Scientist: The target is a HEAT repeat domain-containing protein from Streptomyces.

Target sequence: MRAVERLVTIALSDESHPVRESALHATCAAATHHELPYRVVEPLAVAADDFEPVLLDYVLGILAATHDPAALPVVERFLRHPHPEVRRVAAEEVRELRRSRESARPTAGGSPDVRRICSA

Starting binder: MEPPELFKKARELFRQGKYEEAARLFSQGASQRRLTEEEFLMVLASLFFILMKKEGLTRDEAVEEIRELGVDTEKFERIMRRR

Predicted complex (target, then binder):
Amino acid sequence: MRAVERLVTIALSDESHPVRESALHATCAAATHHELPYRVVEPLAVAADDFEPVLLDYVLGILAATHDPAALPVVERFLRHPHPEVRRVAAEEVRELRRSRESARPTAGGSPDVRRICSA
Amino acid sequence: MEPPELFKKARELFRQGKYEEAARLFSQGASQRRLTEEEFLMVLASLFFILMKKEGLTRDEAVEEIRELGVDTEKFERIMRRR
């Protein structure tokens, strides 16, 4: 998972805003190819309040795609975000995280959660 | 600019070694439609070339790290070598 660690570092710290955005989009796309461990994307959760709303939507989707219970309280904080689109995405991802936890149903490749967010 | 034109320009910038500009256009296109696998690999290649300059990462190290993602690493390597 070193490649994703590098993408996350770029997304948080590169001096070039377009490079940071590209790294975030690439991280989101990587989540469709491999289930990412929460630890690897956790720095995005720590810095979530620093993202503008359109990018925050991608961050929430990346965190939810881990299917890790640790992501749930982080995404839940955004149910009350000032921006309505962020609230909508947070609600969707909370539902998906709760559903994953309860059913343990394997979501085969093409999971609507990850593809829906990363496609937007 | 429409996505086909965006991706055409992004590929040209990648060929010229203008990786920051290429990454920007790929990302702009990605907000409008899903990237193909090749386009995704070109975004990865652009970002990793930027890393190679900043942190001394080698091409072989980049290819090995990308292998863990489960993508077509042979194609990724060809993309990095052919530009």

All structures and binding outcomes here are computed predictions, not measurements.

What does K54V do in the binder's third helix?

Colleague: It makes a far poorer predicted binder. K54 forms a salt bridge with target D14, whereas the valine mutant has no reliably modelled placement. Valine is short and uncharged, so losing that charge pair is the likely cause.

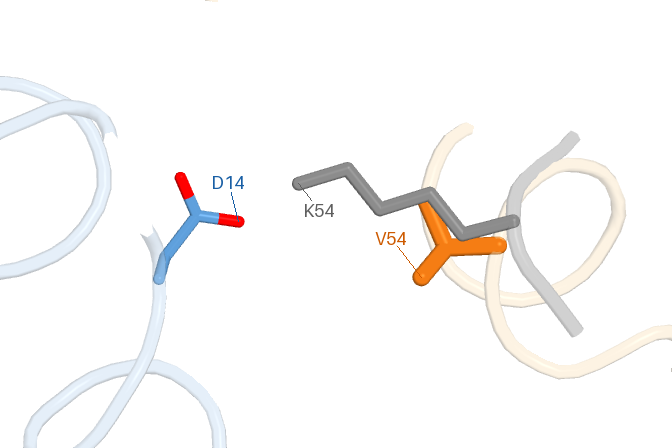
K54V overlaid on the parent's pose near target D14, with the old side chain gray, the new one orange and target residues blue. Throughout, dashed lines are the polar contacts of just the one model drawn; only those that persist from model to model count as bonds in the text.

Scientist: And S31K, in helix 2?

Colleague: Predicted binding is essentially unchanged. Serine only grazes target Y58 and A120, while lysine forms a salt bridge with target E21. Binder F40 loses contact with target H33, which may offset the gain. The starting sequence remains the parent sequence.

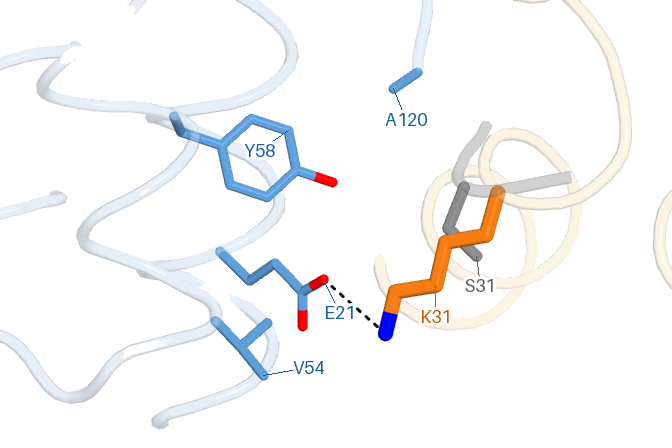
S31K with target E21, V54, Y58 and A120.

Scientist: How does E20D/L44I compare?

Colleague: That mutant is a poorer predicted binder. In helix 2, the shorter aspartate hardly reaches target V19, which glutamate rests against. In helix 3, isoleucine keeps leucine's contact with target L7. Binder V71 also leaves target H33. Either substitution could be responsible.

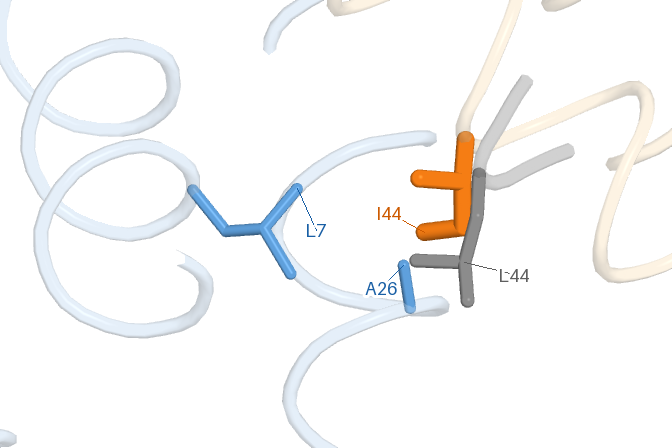
L44I with target L7 and A26.

Scientist: What about I66V, in helix 4?

Colleague: It is neither a better nor a poorer predicted binder. Both side chains merely brush target A3, so trimming one carbon probably costs the interface little. The parent sequence stays.

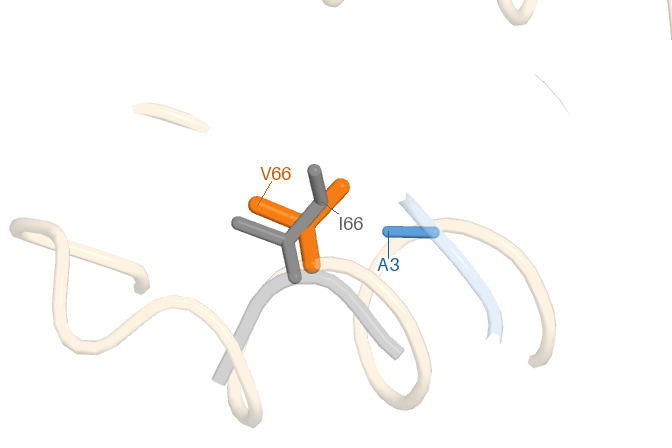
I66V beside target A3.

Scientist: What happens with R24K/L51Q?

Colleague: We get a better predicted binder, and a new parent sequence. Lysine lies against target P18, as arginine does. In helix 3, glutamine preserves leucine's packing with target R6 and I10, and its amide adds a hydrogen bond to R6.

Elsewhere, binder R34 meets target A120 and binder L69 hydrogen-bonds to the backbone of target H34. Binder I50 loosens from target V19, and binder E55 and E65 give up some contact with target R6. The glutamine's bond is a plausible benefit, but neither substitution is tested alone.

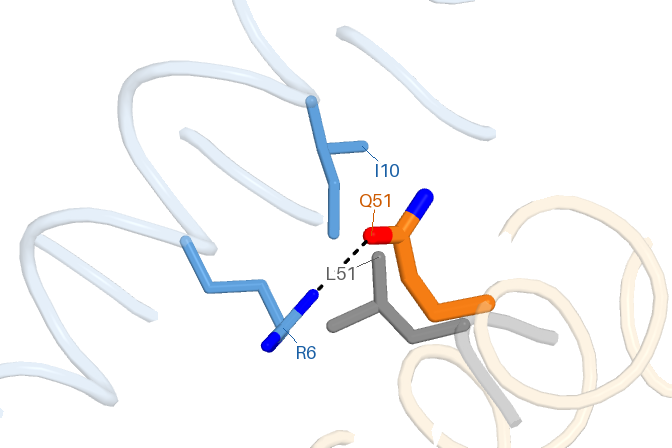
L51Q with target R6 and I10.

Scientist: And A23V/L47K/I50P?

Colleague: A much poorer predicted binder results, sitting in a shifted pose. Position 23 loses its backbone hydrogen bond to target S22. Lysine at 47 abandons leucine's packing with target S22 and A23 for target V19 and a salt bridge to D14. Proline at 50 makes no lasting contact and may distort helix 3. Helix 2 trades several old contacts for new ones, and the blame can't be divided.

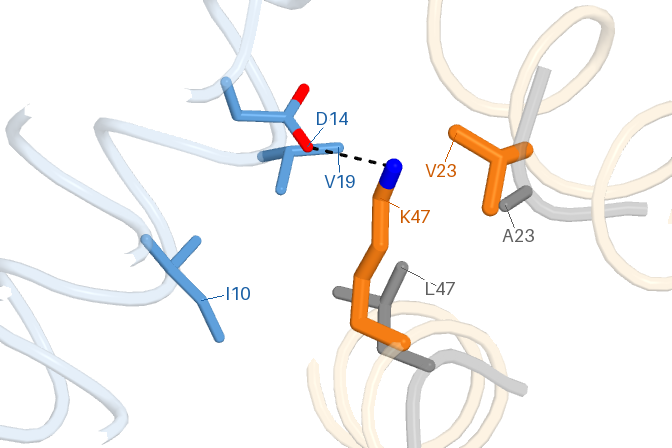
L47K and A23V with target I10, D14 and V19, the old binder overlaid on the new pose.

Scientist: How does E65V/L69Q fare in helix 4?

Colleague: This is a far poorer predicted binder, with no dependable docking arrangement. In the parent sequence, E65 lies along target R2 and A3 and pairs with R6, while L69 covers target A3. Removing the acid and making the leucine polar could each undermine that patch.

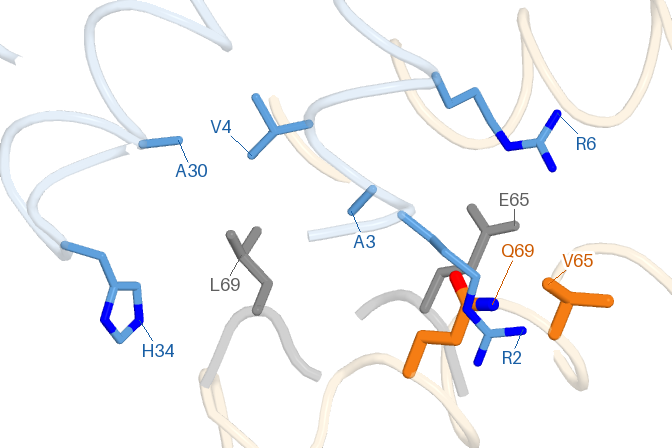
L69Q and E65V overlaid on the parent's pose, with target R2, A3, V4, R6, A30 and H34.

Scientist: What about L44V/Q51L/E65R?

Colleague: It is a much poorer predicted binder, and its placement is uncertain. Valine may be too short for L44's contact with target L7. Leucine can't make Q51's hydrogen bond to target R6, and arginine replaces E65's attraction to that residue with a like charge. Any of these could contribute.

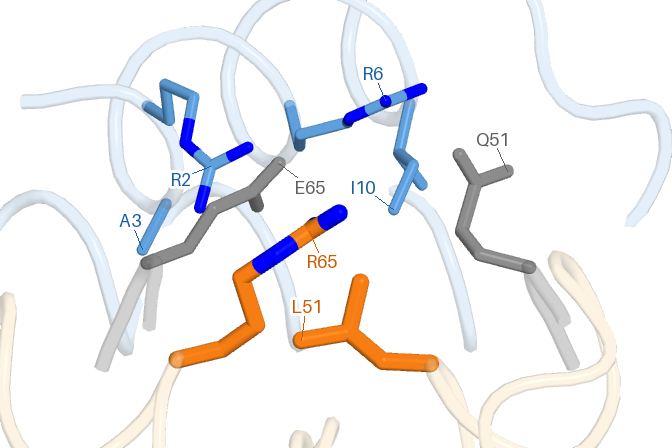
E65R and Q51L with target R2, A3, R6 and I10.

Scientist: What does V43Q do in helix 3?

Colleague: It yields a better predicted binder and is carried forward. Valine scarcely reaches target S22 and A26. Glutamine nestles against A26 and hydrogen-bonds to target H25 and to both the side chain and backbone of S22. Its length and amide, which can donate and accept hydrogen bonds, seem well suited to this polar spot.

Binder S27 loses its own bond to target S22, while binder I50 regains target V19 and binder E68 bonds to the backbone of target M1.

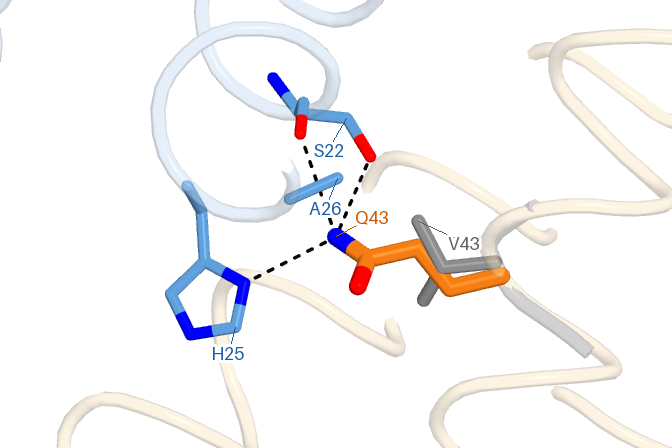
V43Q with target S22, H25 and A26.

Scientist: And V71A, in the loop after helix 4?

Colleague: The mutant is a poorer predicted binder. Valine leans on target H33, which alanine seems too small to hold. Binder I50 also slips off target V19. A new salt bridge from binder E64 to target R2, and packing of binder L69 with target H34, apparently don't compensate.

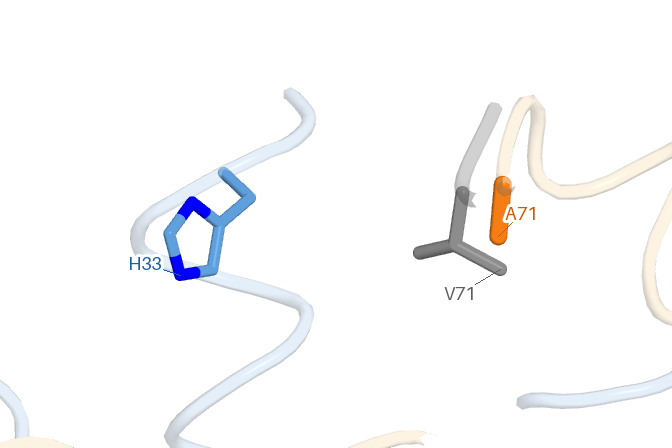
V71A beside target H33.

Scientist: How about F40M/L47F?

Colleague: That makes a far poorer predicted binder, whose position on the target is unresolved. In the parent sequence, F40 covers target A26 and A29, and L47 sits against target S22. Methionine gives up a flat ring, while phenylalanine may crowd position 47, but their effects can't be separated.

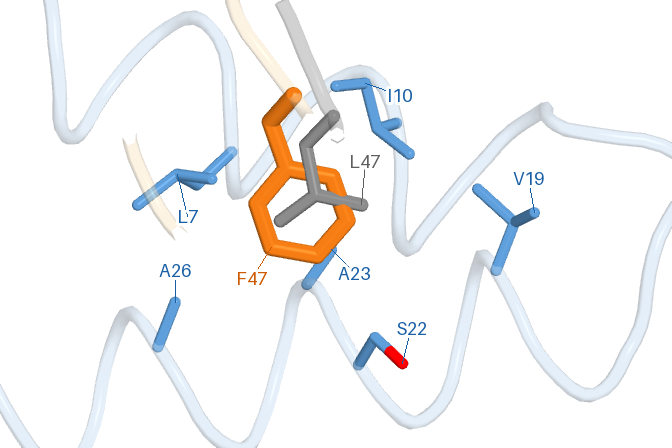
L47F with target L7, I10, V19, S22, A23 and A26.

Scientist: And L47E on its own?

Colleague: It is a much poorer predicted binder. Leucine rests on target S22, whereas glutamate touches target L7, S22 and A23 and hydrogen-bonds to S22 and the A23 backbone. Binder E55 regains a salt bridge to target R6, but binder Q43 loses its bond to the S22 backbone and Q51 its bond to R6. Burying a charge among largely nonpolar neighbours probably costs more than the added contacts return.

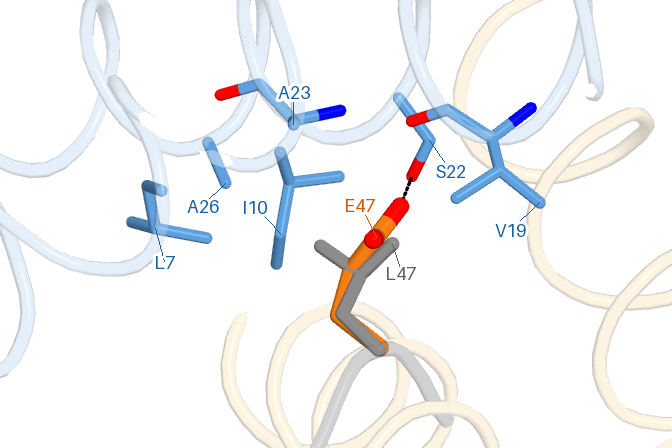
L47E with target L7, I10, V19, S22, A23 and A26.

Scientist: What comes of E20F?

Colleague: A poorer predicted binder. The ring keeps glutamate's contact with target V19 and adds target S16, but binder I50 loses V19. Together with the aspartate mutant, this hints that glutamate's size and flexibility suit the position.

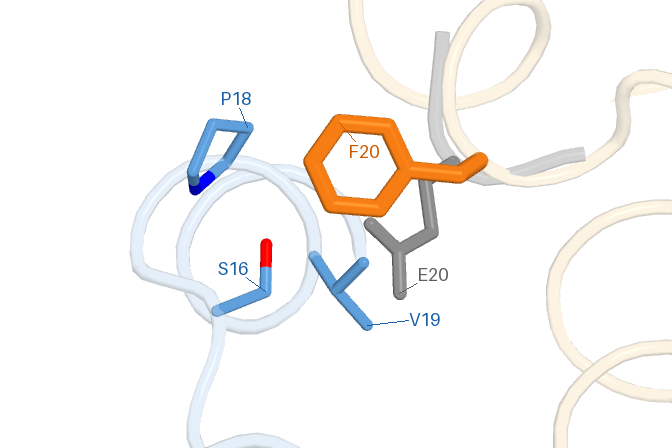
E20F with target S16, P18 and V19.

Scientist: How does S31K/I50L/K75L compare?

Colleague: Predicted binding stays about level, so the parent sequence is kept. Lysine at 31 pairs with target E21, where serine has no stable contact. Leucine at 50 meets target V19 just as isoleucine does, and position 75, in helix 5, stays off the target. Binder E20 gains a hydrogen bond to target S16, without an evident net benefit.

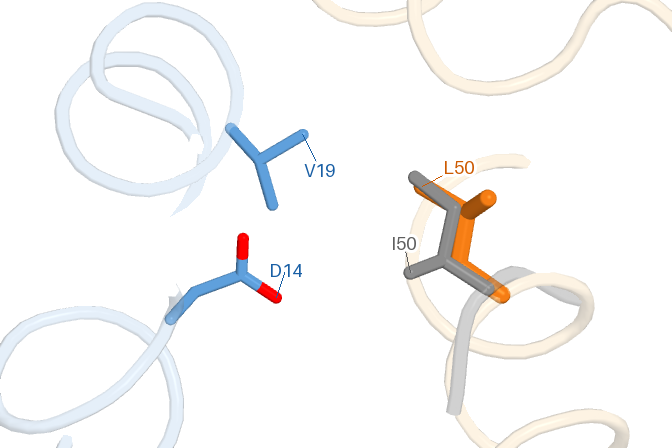
I50L with target D14 and V19.

Scientist: And L25Y/S31K/A62S?

Colleague: This one is a better predicted binder and becomes the parent sequence. K31 again adds the salt bridge to target E21. Positions 25, in helix 2, and 62, in helix 4, have no persistent target contact before or after. Since the earlier S31K mutants show no gain, the contacts alone don't explain this result.

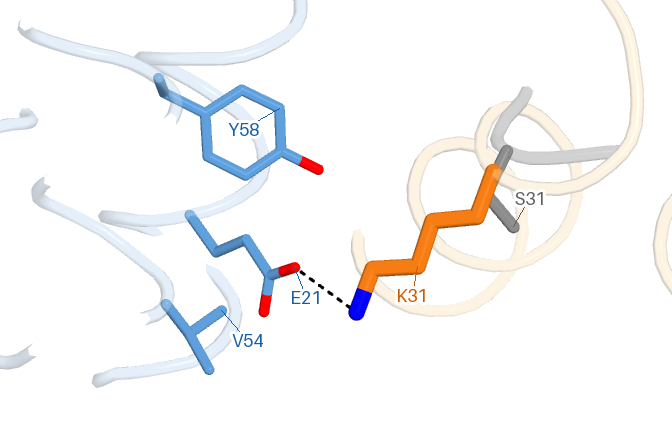
S31K with target E21, V54 and Y58.

Scientist: What about P3A/Q32M/I50L?

Colleague: It is a far poorer predicted binder. Positions 3 and 32, in helices 1 and 2, remain off the target, and leucine at 50 keeps target V19. Binder Q43, L57 and E65 lose packing with target A26, R6 and R2 respectively, while binder L47, F48 and L69 gain some with target A23, L7 and R2. I50L appears in a neutral mutant earlier, so an indirect effect of the other substitutions is possible, but the cause is unclear.

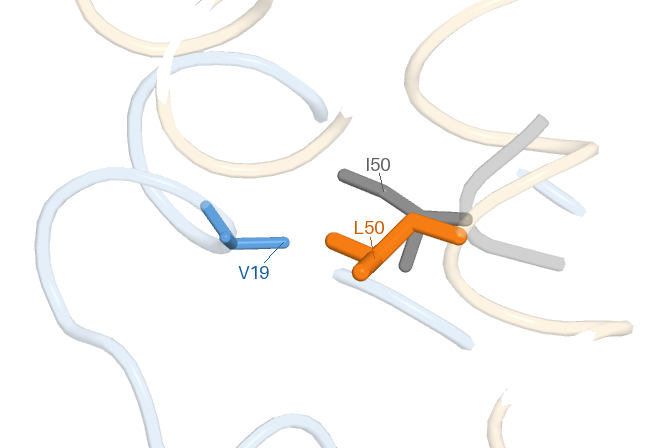
I50L beside target V19.

Scientist: How does F48Y/K54R fare?

Colleague: It is roughly an equal predicted binder, and isn't adopted. Tyrosine keeps phenylalanine's contact with target R6 but loses A3. Arginine retains lysine's salt bridge to target D14, though not the one to E15. Preserving the ring and the positive charge is apparently enough.

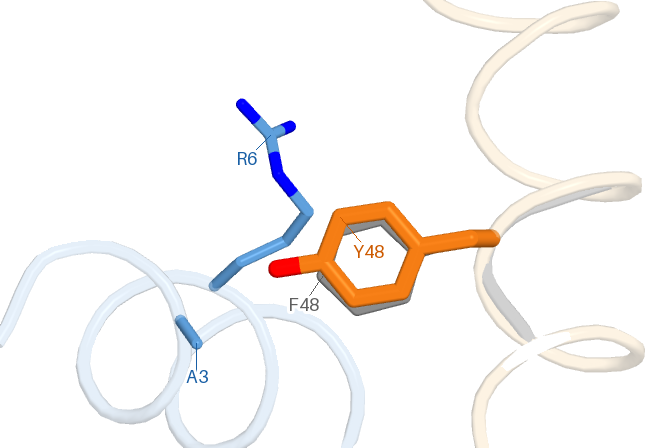
F48Y with target A3 and R6.

Scientist: Which design is best overall?

Colleague: The one carrying R24K/L25Y/S31K/V43Q/L51Q/A62S. It is a far better predicted binder than the start, with a confidently modelled interface.

Final sequence: MEPPELFKKARELFRQGKYEEAAKYFSQGAKQRRLTEEEFLMQLASLFFIQMKKEGLTRDESVEEIRELGVDTEKFERIMRRR

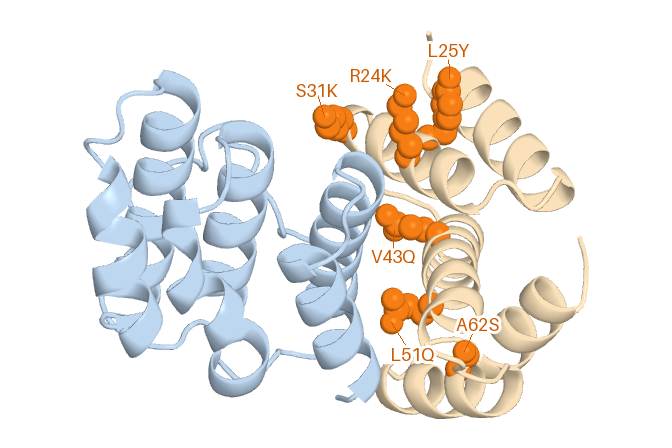
The final complex, with the target pale blue, the binder pale orange and side chains that differ from the start as orange spheres.

Scientist: So what does this target want from a binder?

Colleague: The predictions favor a helix 3 that mixes nonpolar packing with well-placed amides. Binder F40 covers target A26, A29, A30 and H33, L44 meets target L7, L47 meets target S22, and an aromatic ring at 48 lies against target R6. Glutamine at 43, bonding to target S22 and H25, is the clearest individual gain. Glutamine at 51, beside target R6, also looks favorable, though it isn't isolated.

Around that core, they favor a positive charge at binder position 54 for target D14, valine at 71 for target H33, and glutamate at 20 beside target V19. Evidence for keeping binder E65 and L69, facing target R6 and A3, comes only from combined mutants.

Avoid a short nonpolar residue at 54, an acid at 47, a bulky ring at 20 and shrinking 71. Lysine or phenylalanine at 47 and proline at 50 are suspect too. An added salt bridge or hydrogen bond doesn't ensure better predicted binding, especially when existing contacts are lost to make it.